Biochemist: The target is a WYL domain-containing protein from Paenibacillaceae: MNLSKWIGRDVELIYADADGRLTRRIVRLTRVDEAWAHGFDREKRLPRTFRLDGILAAHPAGVPGGRAQRRLG

The starting binder is a nanobody, numbered sequentially along its chain: QVQLQESGGGLVQAGGSLRLSCAASGYTVSTNFHGWYRQAPGKEREFVAAIMIDGLPEYADSVKGRFTISRDNAKNTVYLQMNSLKPEDTAVYYCAAMEPVDEDSTQYWGQGTQVTVSS

Folding the sequences together gives this model.
């Protein structure tokens, strides 16, 4: 998957952490290098890095975490 | 040793302005995350603004358009310009520096500076 095209955007990641647990993260990507994606974690409100080999799925996020709360008339 | 020193807080009337400063030592602001969080009495600490490693800012929705974060790399200092202040902005404002580490982050916090906005 090519995350670089989404730098500056919110992305939903399915991520396997260091313990092998699957988590869902909403992140504004700021940089992608050879081994890491860098971003601002929208839920934790702090910066994070993610191993690229731990990202199992990624797609742009239109509304972080909430589908009904962002649907307005 | 990372040290963060806030300054610029005080008492101001609603509609007024303040500029907070956060001077850092042992931590380079130009290549790392630097941000502001605030805590009002009886409430949880909340995010206010940050400047990311890419140099782009992030703001809480409640302060967008009124607050501006910036940095001065030569002085290793981050600023928060607060305009059009409201009583609900009353809080202790904390400067934070964070280094992401393997899916987590090491957090450094200043001692806080009080901002009080009177109506």

Structural biologist: None of these binders has been made or assayed, so all structures and binding effects are predictions.

Biochemist: In the binder's CDR3, M98 rests against target L46 and P47, while S105 grazes L46. Does M98F+S105P help or hurt?

Structural biologist: It is predicted to help greatly, and becomes the baseline that we carry forward. F98 keeps the same partners, and P105 brushes target P47. Binder F33 gains contact with target H38 and T49, and binder A50 with target F40. An aromatic ring and a stiffer loop may seat the binder better, though neither mutation can take sole credit.

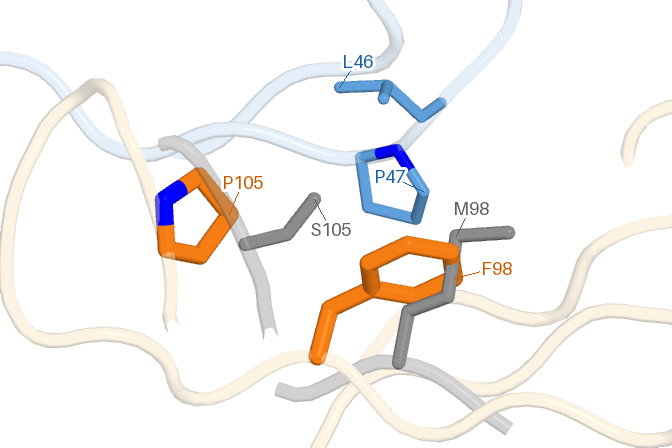
M98F+S105P beside target L46 and P47, with old side chains gray, new ones orange and target residues blue. Only one of the repeated predictions is pictured each time, with dashes for its possible hydrogen bonds; the description keeps to bonds found in a majority of the models.

Biochemist: D54, in CDR2, now only skims target T30 and R31. What is the expected effect of D54P?

Structural biologist: It is expected to diminish binding, so D54 stays. Proline leans on target R31, binder P100 settles against T49, and binder E103 hydrogen-bonds to T23. However, the contacts just gained by F33 and A50 disappear, suggesting that proline's constrained backbone shifts the fit.

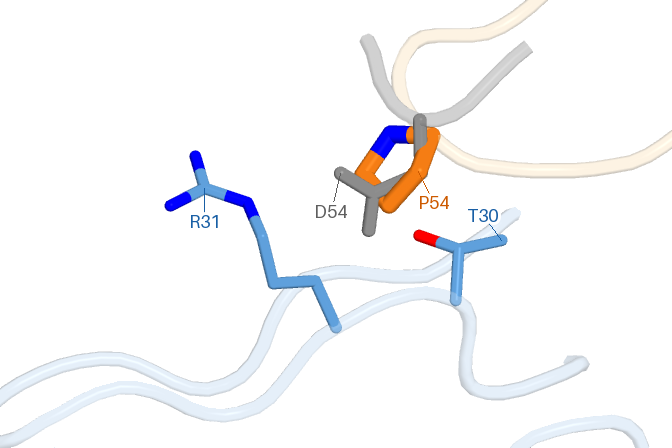
D54P beside target T30 and R31.

Biochemist: E58, in CDR2, forms salt bridges with target R28 and R42 and lies against F40. Does the E58Y variant hold on more tightly?

Structural biologist: Seemingly not; its predicted grip loosens sharply, and no reliable bound arrangement emerges. Neutral tyrosine cannot supply the negative charge those arginines probably favor.

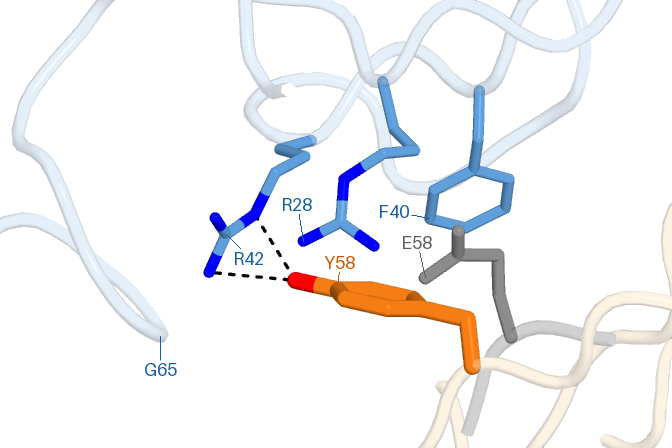
E58Y with target R28, F40 and R42.

Biochemist: Could E58Y+V101N cost the binder some grip? It replaces that same glutamate and a CDR3 valine that lightly touches target T49.

Structural biologist: Yes, the modelled grip is far looser, with no dependable placement. E58Y alone does comparable harm, so we learn only that V101N fails to rescue it.

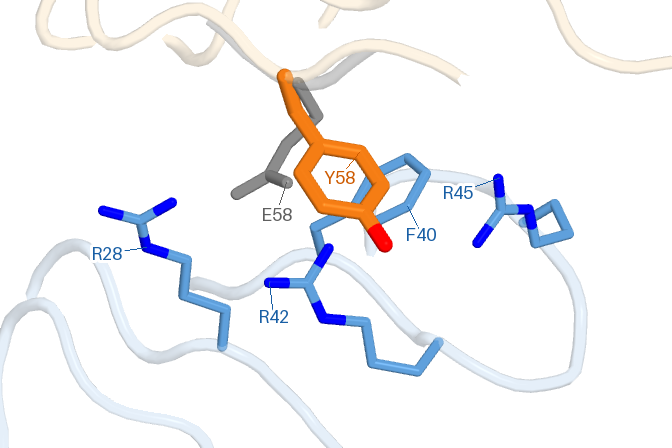
E58Y near target R28, F40, R42 and R45, with the variant overlaid on the baseline pose.

Biochemist: P100, in CDR3, makes only glancing contact with target T49. Does P100S help or hurt?

Structural biologist: It hurts badly in the prediction, leaving the binder's position uncertain. So faint a contact doesn't explain that; proline may instead hold the loop in shape.

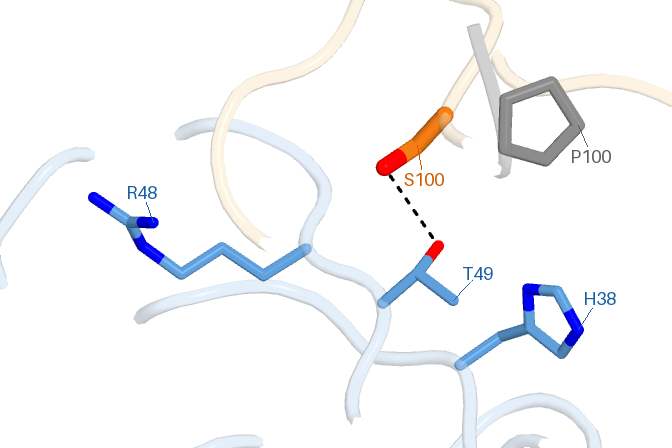
P100S near target H38, R48 and T49.

Biochemist: What should we expect from P100T, at that same spot beside target T49?

Structural biologist: Binding is expected to fall steeply, again without a trustworthy pose. Threonine is branched, but like serine it lacks the ring that restrains the backbone, which supports a structural role for proline.

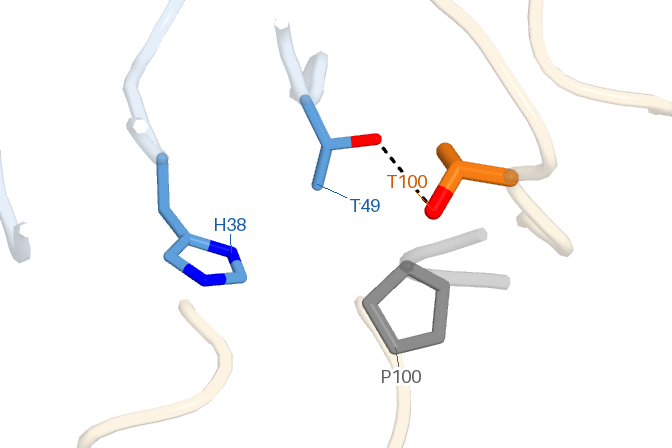
P100T near target H38 and T49.

Biochemist: F33, in CDR1, nestles against target H38, P47, R48 and T49. Does F33I give a tighter hold?

Structural biologist: Apparently not; the computed hold is much weaker, and the binder cannot be placed with confidence. Isoleucine is hydrophobic too, so the ring's breadth and flatness probably matter.

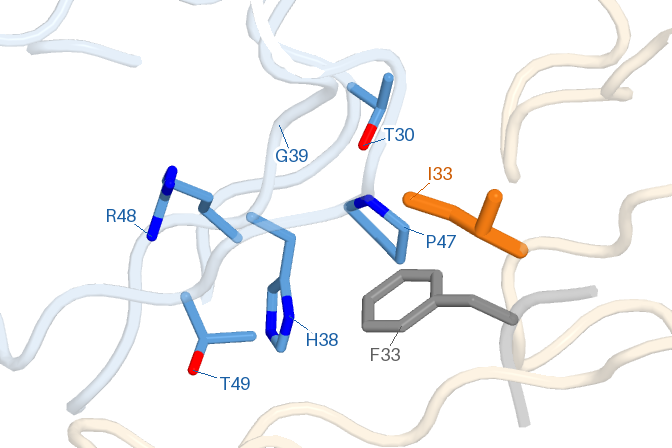
F33I among target H38, P47, R48 and T49.

Biochemist: The binder's A50, in CDR2, sits against target F40. Could A50E cost some grip?

Structural biologist: Yes, a great deal is predicted to go, and no clear binding mode remains. Glutamate likely pushes a charge into a hydrophobic contact where a methyl group fits comfortably.

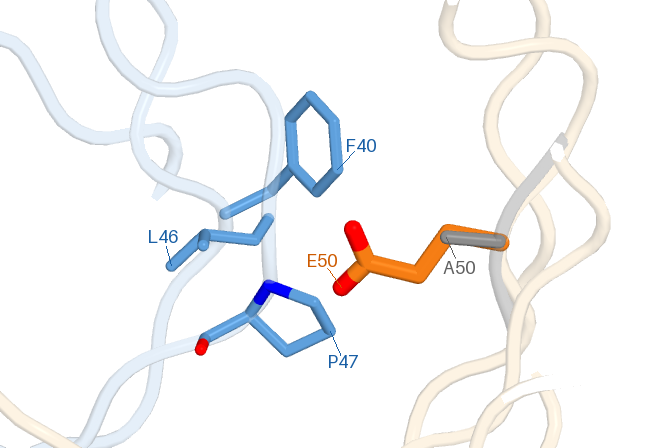
A50E near target F40, L46 and P47, with the variant overlaid on the baseline pose.

Biochemist: Back in CDR3, F98 covers target L46 and P47. Does F98I help or hurt?

Structural biologist: It is predicted to hurt severely, with no convincing pose. Both methionine and phenylalanine reach this nonpolar patch, whereas isoleucine, shorter and branched near the backbone, may fit it poorly.

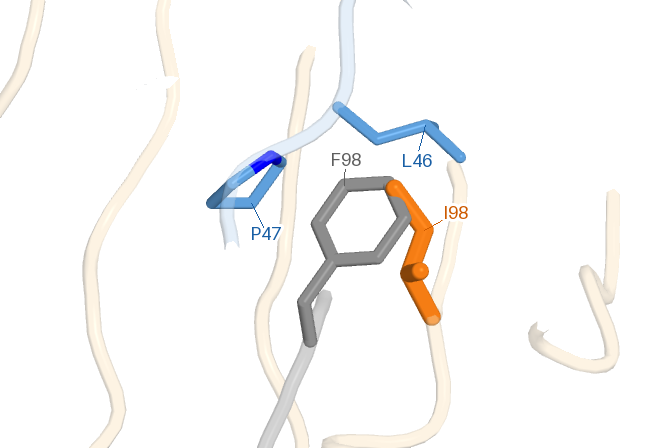
F98I beside target L46 and P47.

Biochemist: What is the expected effect of E58W, replacing the glutamate that meets target R28, R42 and F40?

Structural biologist: Greatly diminished binding is expected, and the arrangement is unresolved. As with tyrosine, an aromatic surface near F40 seems no substitute for the salt bridges.

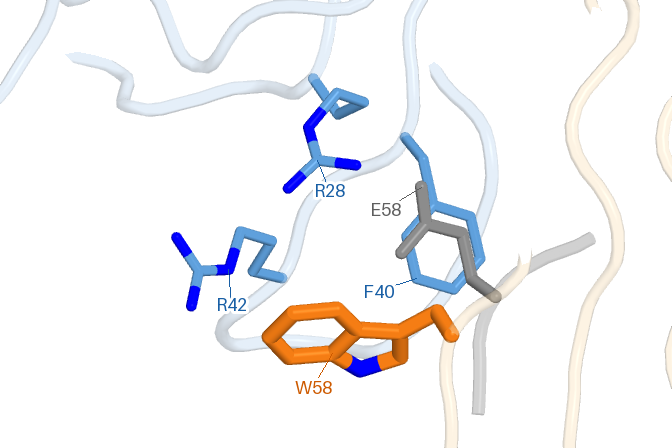
E58W with target R28, F40 and R42.

Biochemist: D102, in CDR3, hydrogen-bonds through its backbone to target T49. Does the D102Y variant hold on more tightly?

Structural biologist: Seemingly not; its modelled grip is far weaker and its placement doubtful. A backbone bond doesn't itself explain a side-chain preference. Tyrosine may crowd the loop or forfeit an attraction to nearby target R51.

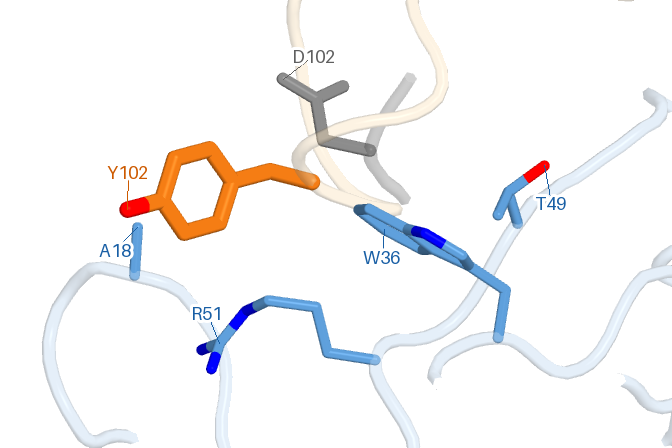
D102Y among target A18, W36, T49 and R51.

Biochemist: Could F33N cost some grip, by removing the CDR1 ring from target H38, P47, R48 and T49?

Structural biologist: Yes, the predicted grip loosens. N33 retains only P47, and binder L56 loses target T30. Smaller, polar asparagine probably covers this surface poorly, though the contacts don't explain why it fares less badly than isoleucine.

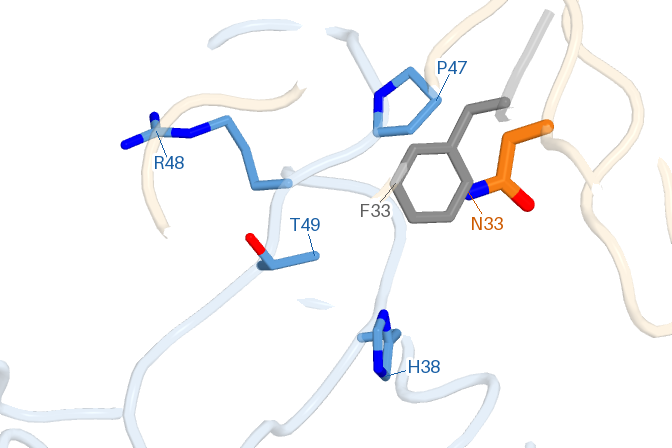
F33N with target H38, P47, R48 and T49.

Biochemist: M52, in CDR2, lies across target T30, G39, F40 and P47, and binder D102 has its backbone bond to T49. Does M52H+D102N help or hurt?

Structural biologist: It is computed to hurt greatly, leaving no credible pose. Losing methionine's flexible packing or aspartate's charge could be responsible, but this variant cannot separate them.

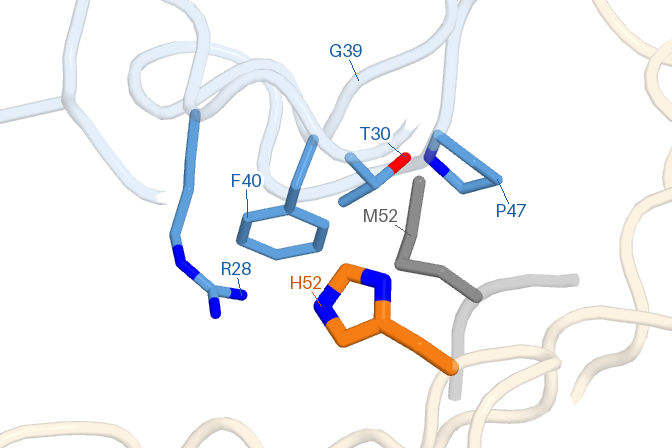
M52H among target T30, G39, F40 and P47.

Biochemist: The baseline is still M98F+S105P. What is the expected effect of V101G, at the CDR3 valine that grazes target T49?

Structural biologist: It is expected to enhance binding, and joins the baseline. G101 makes a backbone hydrogen bond to T49, and binder E58 adds close contact with target R28. Glycine probably lets the loop bend nearer to the target strand.

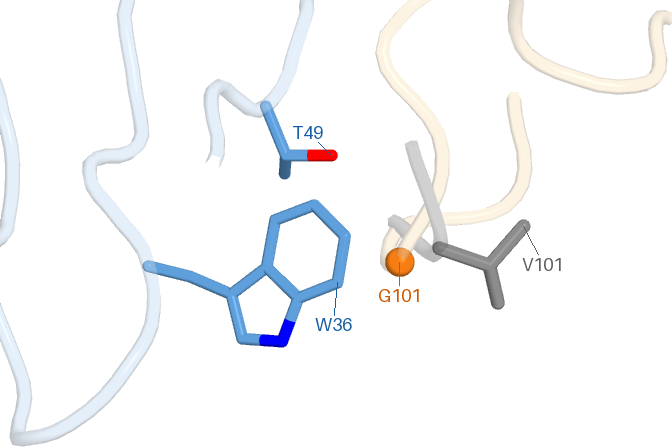
V101G beside target W36 and T49.

Biochemist: E103, in CDR3, touches target Y15 and D17, and its backbone hydrogen-bonds to R48. Does E103Q tighten the hold?

Structural biologist: Seemingly yes, by a large predicted margin, so it also enters the baseline. Q103 keeps target Y15 and R48, leaves D17, meets T23 and F50, hydrogen-bonds to T23 and R25, and pairs backbone to backbone with T49. Binder D102 now touches target D17 and bonds to A18's backbone, while binder P105 rests on target L46. The neutral amide likely relieves repulsion from D17, and it can both donate and accept hydrogen bonds.

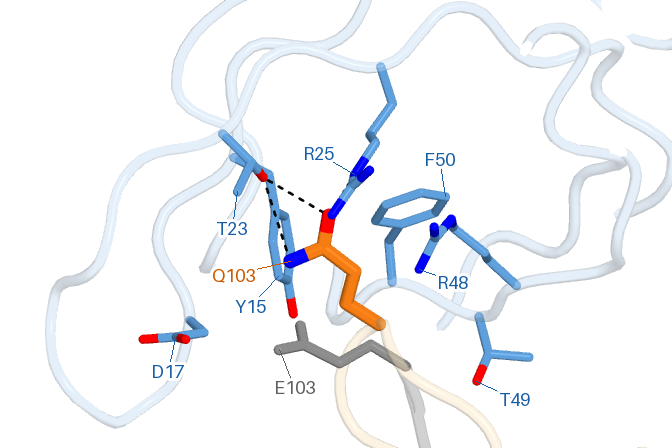
E103Q among target Y15, D17, T23, R25, R48, T49 and F50.

Biochemist: Could L56S+Q103D cost some grip? L56, in CDR2, leans on target T30, and binder Q103 has the network you just described.

Structural biologist: Yes, the computed grip loosens, so neither is kept. S56 scarcely reaches T30. D103 retains its backbone bonds and contact with target Y15 and F50, but loses T23 and R25, while binder D102 lets go of target D17 and A18. Aspartate may be too short and unfavorably charged, although the lost leucine could contribute too.

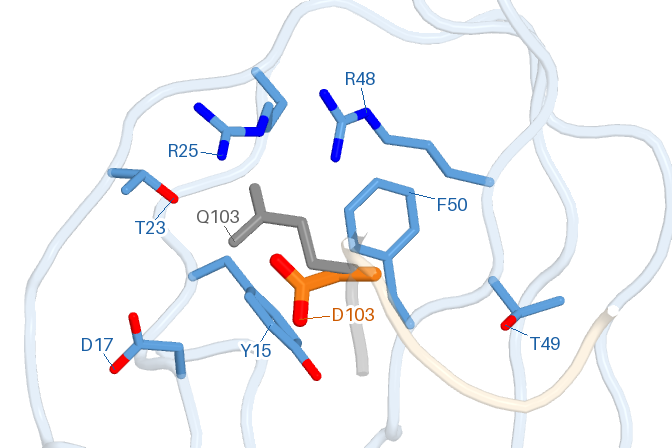
Q103D among target Y15, D17, T23, R25 and F50.

Biochemist: In CDR2, A50 touches target F40, and M52 spans target T30, G39, F40 and P47. Does A50M+M52E help or hurt?

Structural biologist: It is predicted to hurt, and the baseline stands. M50 reaches target F40 and P47, while E52 hydrogen-bonds to target T30 and H38. Binder Q103 adds contact with target R25, but binder L56 loses T30. The new bonds may not repay partly burying a charge, or M50 may crowd the site.

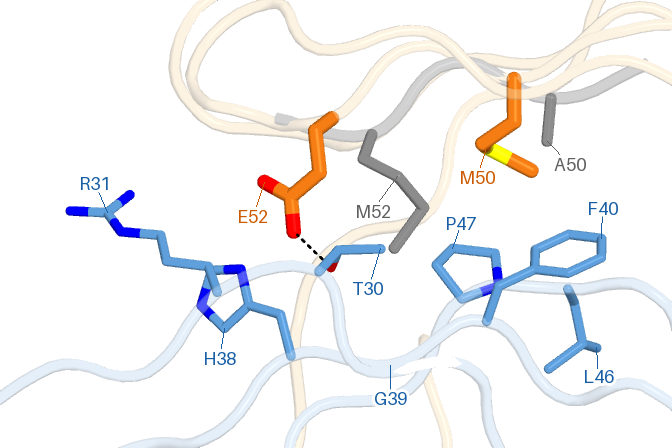
A50M+M52E near target T30, H38, F40 and P47.

Biochemist: P105, in CDR3, now rests on target L46. What is the expected effect of P105Y?

Structural biologist: Much weaker binding is expected, with no well-defined complex, so proline stays. Tyrosine is bulkier and frees the backbone, and either change could disturb the loop.

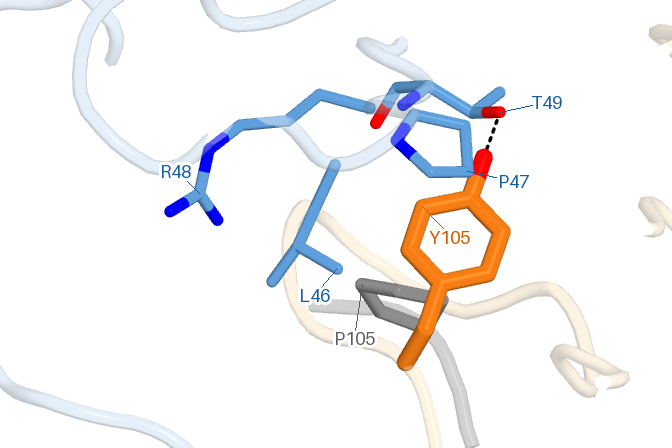
P105Y near target L46, P47, R48 and T49.

Biochemist: Binder F33 contacts target H38, P47 and T49, while binder M52 covers the patch around target T30 and F40. Does the F33L+M52G variant hold on more tightly?

Structural biologist: Seemingly not; its predicted grip loosens drastically. L33 keeps P47 and T49 but loses H38, and G52 makes no lasting contact. Binder A50 and L56 also part from target F40 and T30, respectively. Shrinking both side chains probably hollows out the interface, though their shares are unknown.

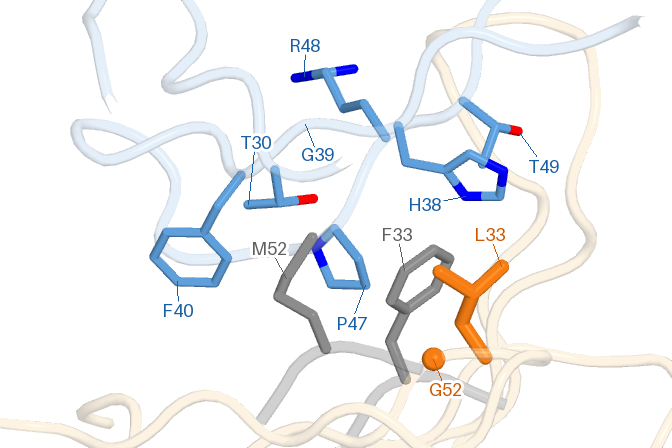
F33L+M52G with target T30, H38, F40, P47 and T49.

Biochemist: Which design ranks highest overall?

Structural biologist: The one carrying M98F+V101G+E103Q+S105P, which has a confidently modelled interface and is predicted to bind far better than the start: QVQLQESGGGLVQAGGSLRLSCAASGYTVSTNFHGWYRQAPGKEREFVAAIMIDGLPEYADSVKGRFTISRDNAKNTVYLQMNSLKPEDTAVYYCAAFEPGDQDPTQYWGQGTQVTVSS

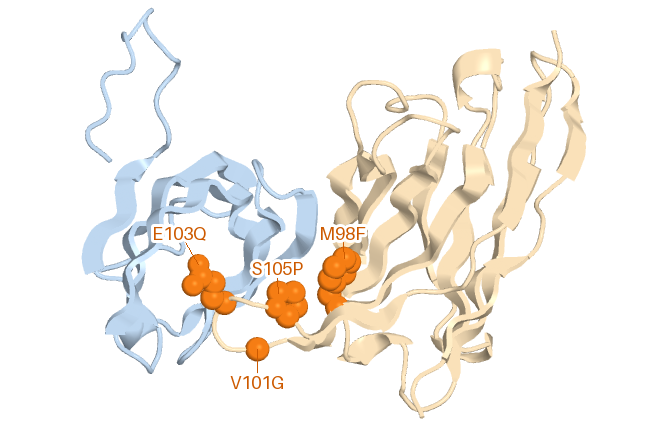
The whole final complex, with the target pale blue, the binder pale orange and side chains that differ from the start as orange spheres.

Biochemist: So what does this target want from a binder?

Structural biologist: The predictions favor hydrophobic cover over the target strands bearing F40, L46 and P47. On the binder, that means aromatic rings at 33 and 98, and probably small A50, flexible M52 and nonpolar L56, though the last two are changed only in combinations. The binder's framework adds F47 against target F40 and R45, and Y37 bonded to R45's backbone. Beside that patch, the predictions favor glutamate at binder 58, paired with target R28 and R42.

In CDR3, they favor prolines at 100 and 105 and glycine at 101, apparently shaping the loop for backbone bonds with target R48 and T49. Neutral glutamine at 103 suits target T23 and R25. In the final model, binder D102 and D104 also form salt bridges with target R51 and R48, respectively.

They argue against aromatics at binder 58, 102 or 105, acids at 50 or 103, proline at 54, and giving up the rings at 33, 98 or 100. Even a residue with little direct contact, such as binder P100, can be costly to replace in these predictions.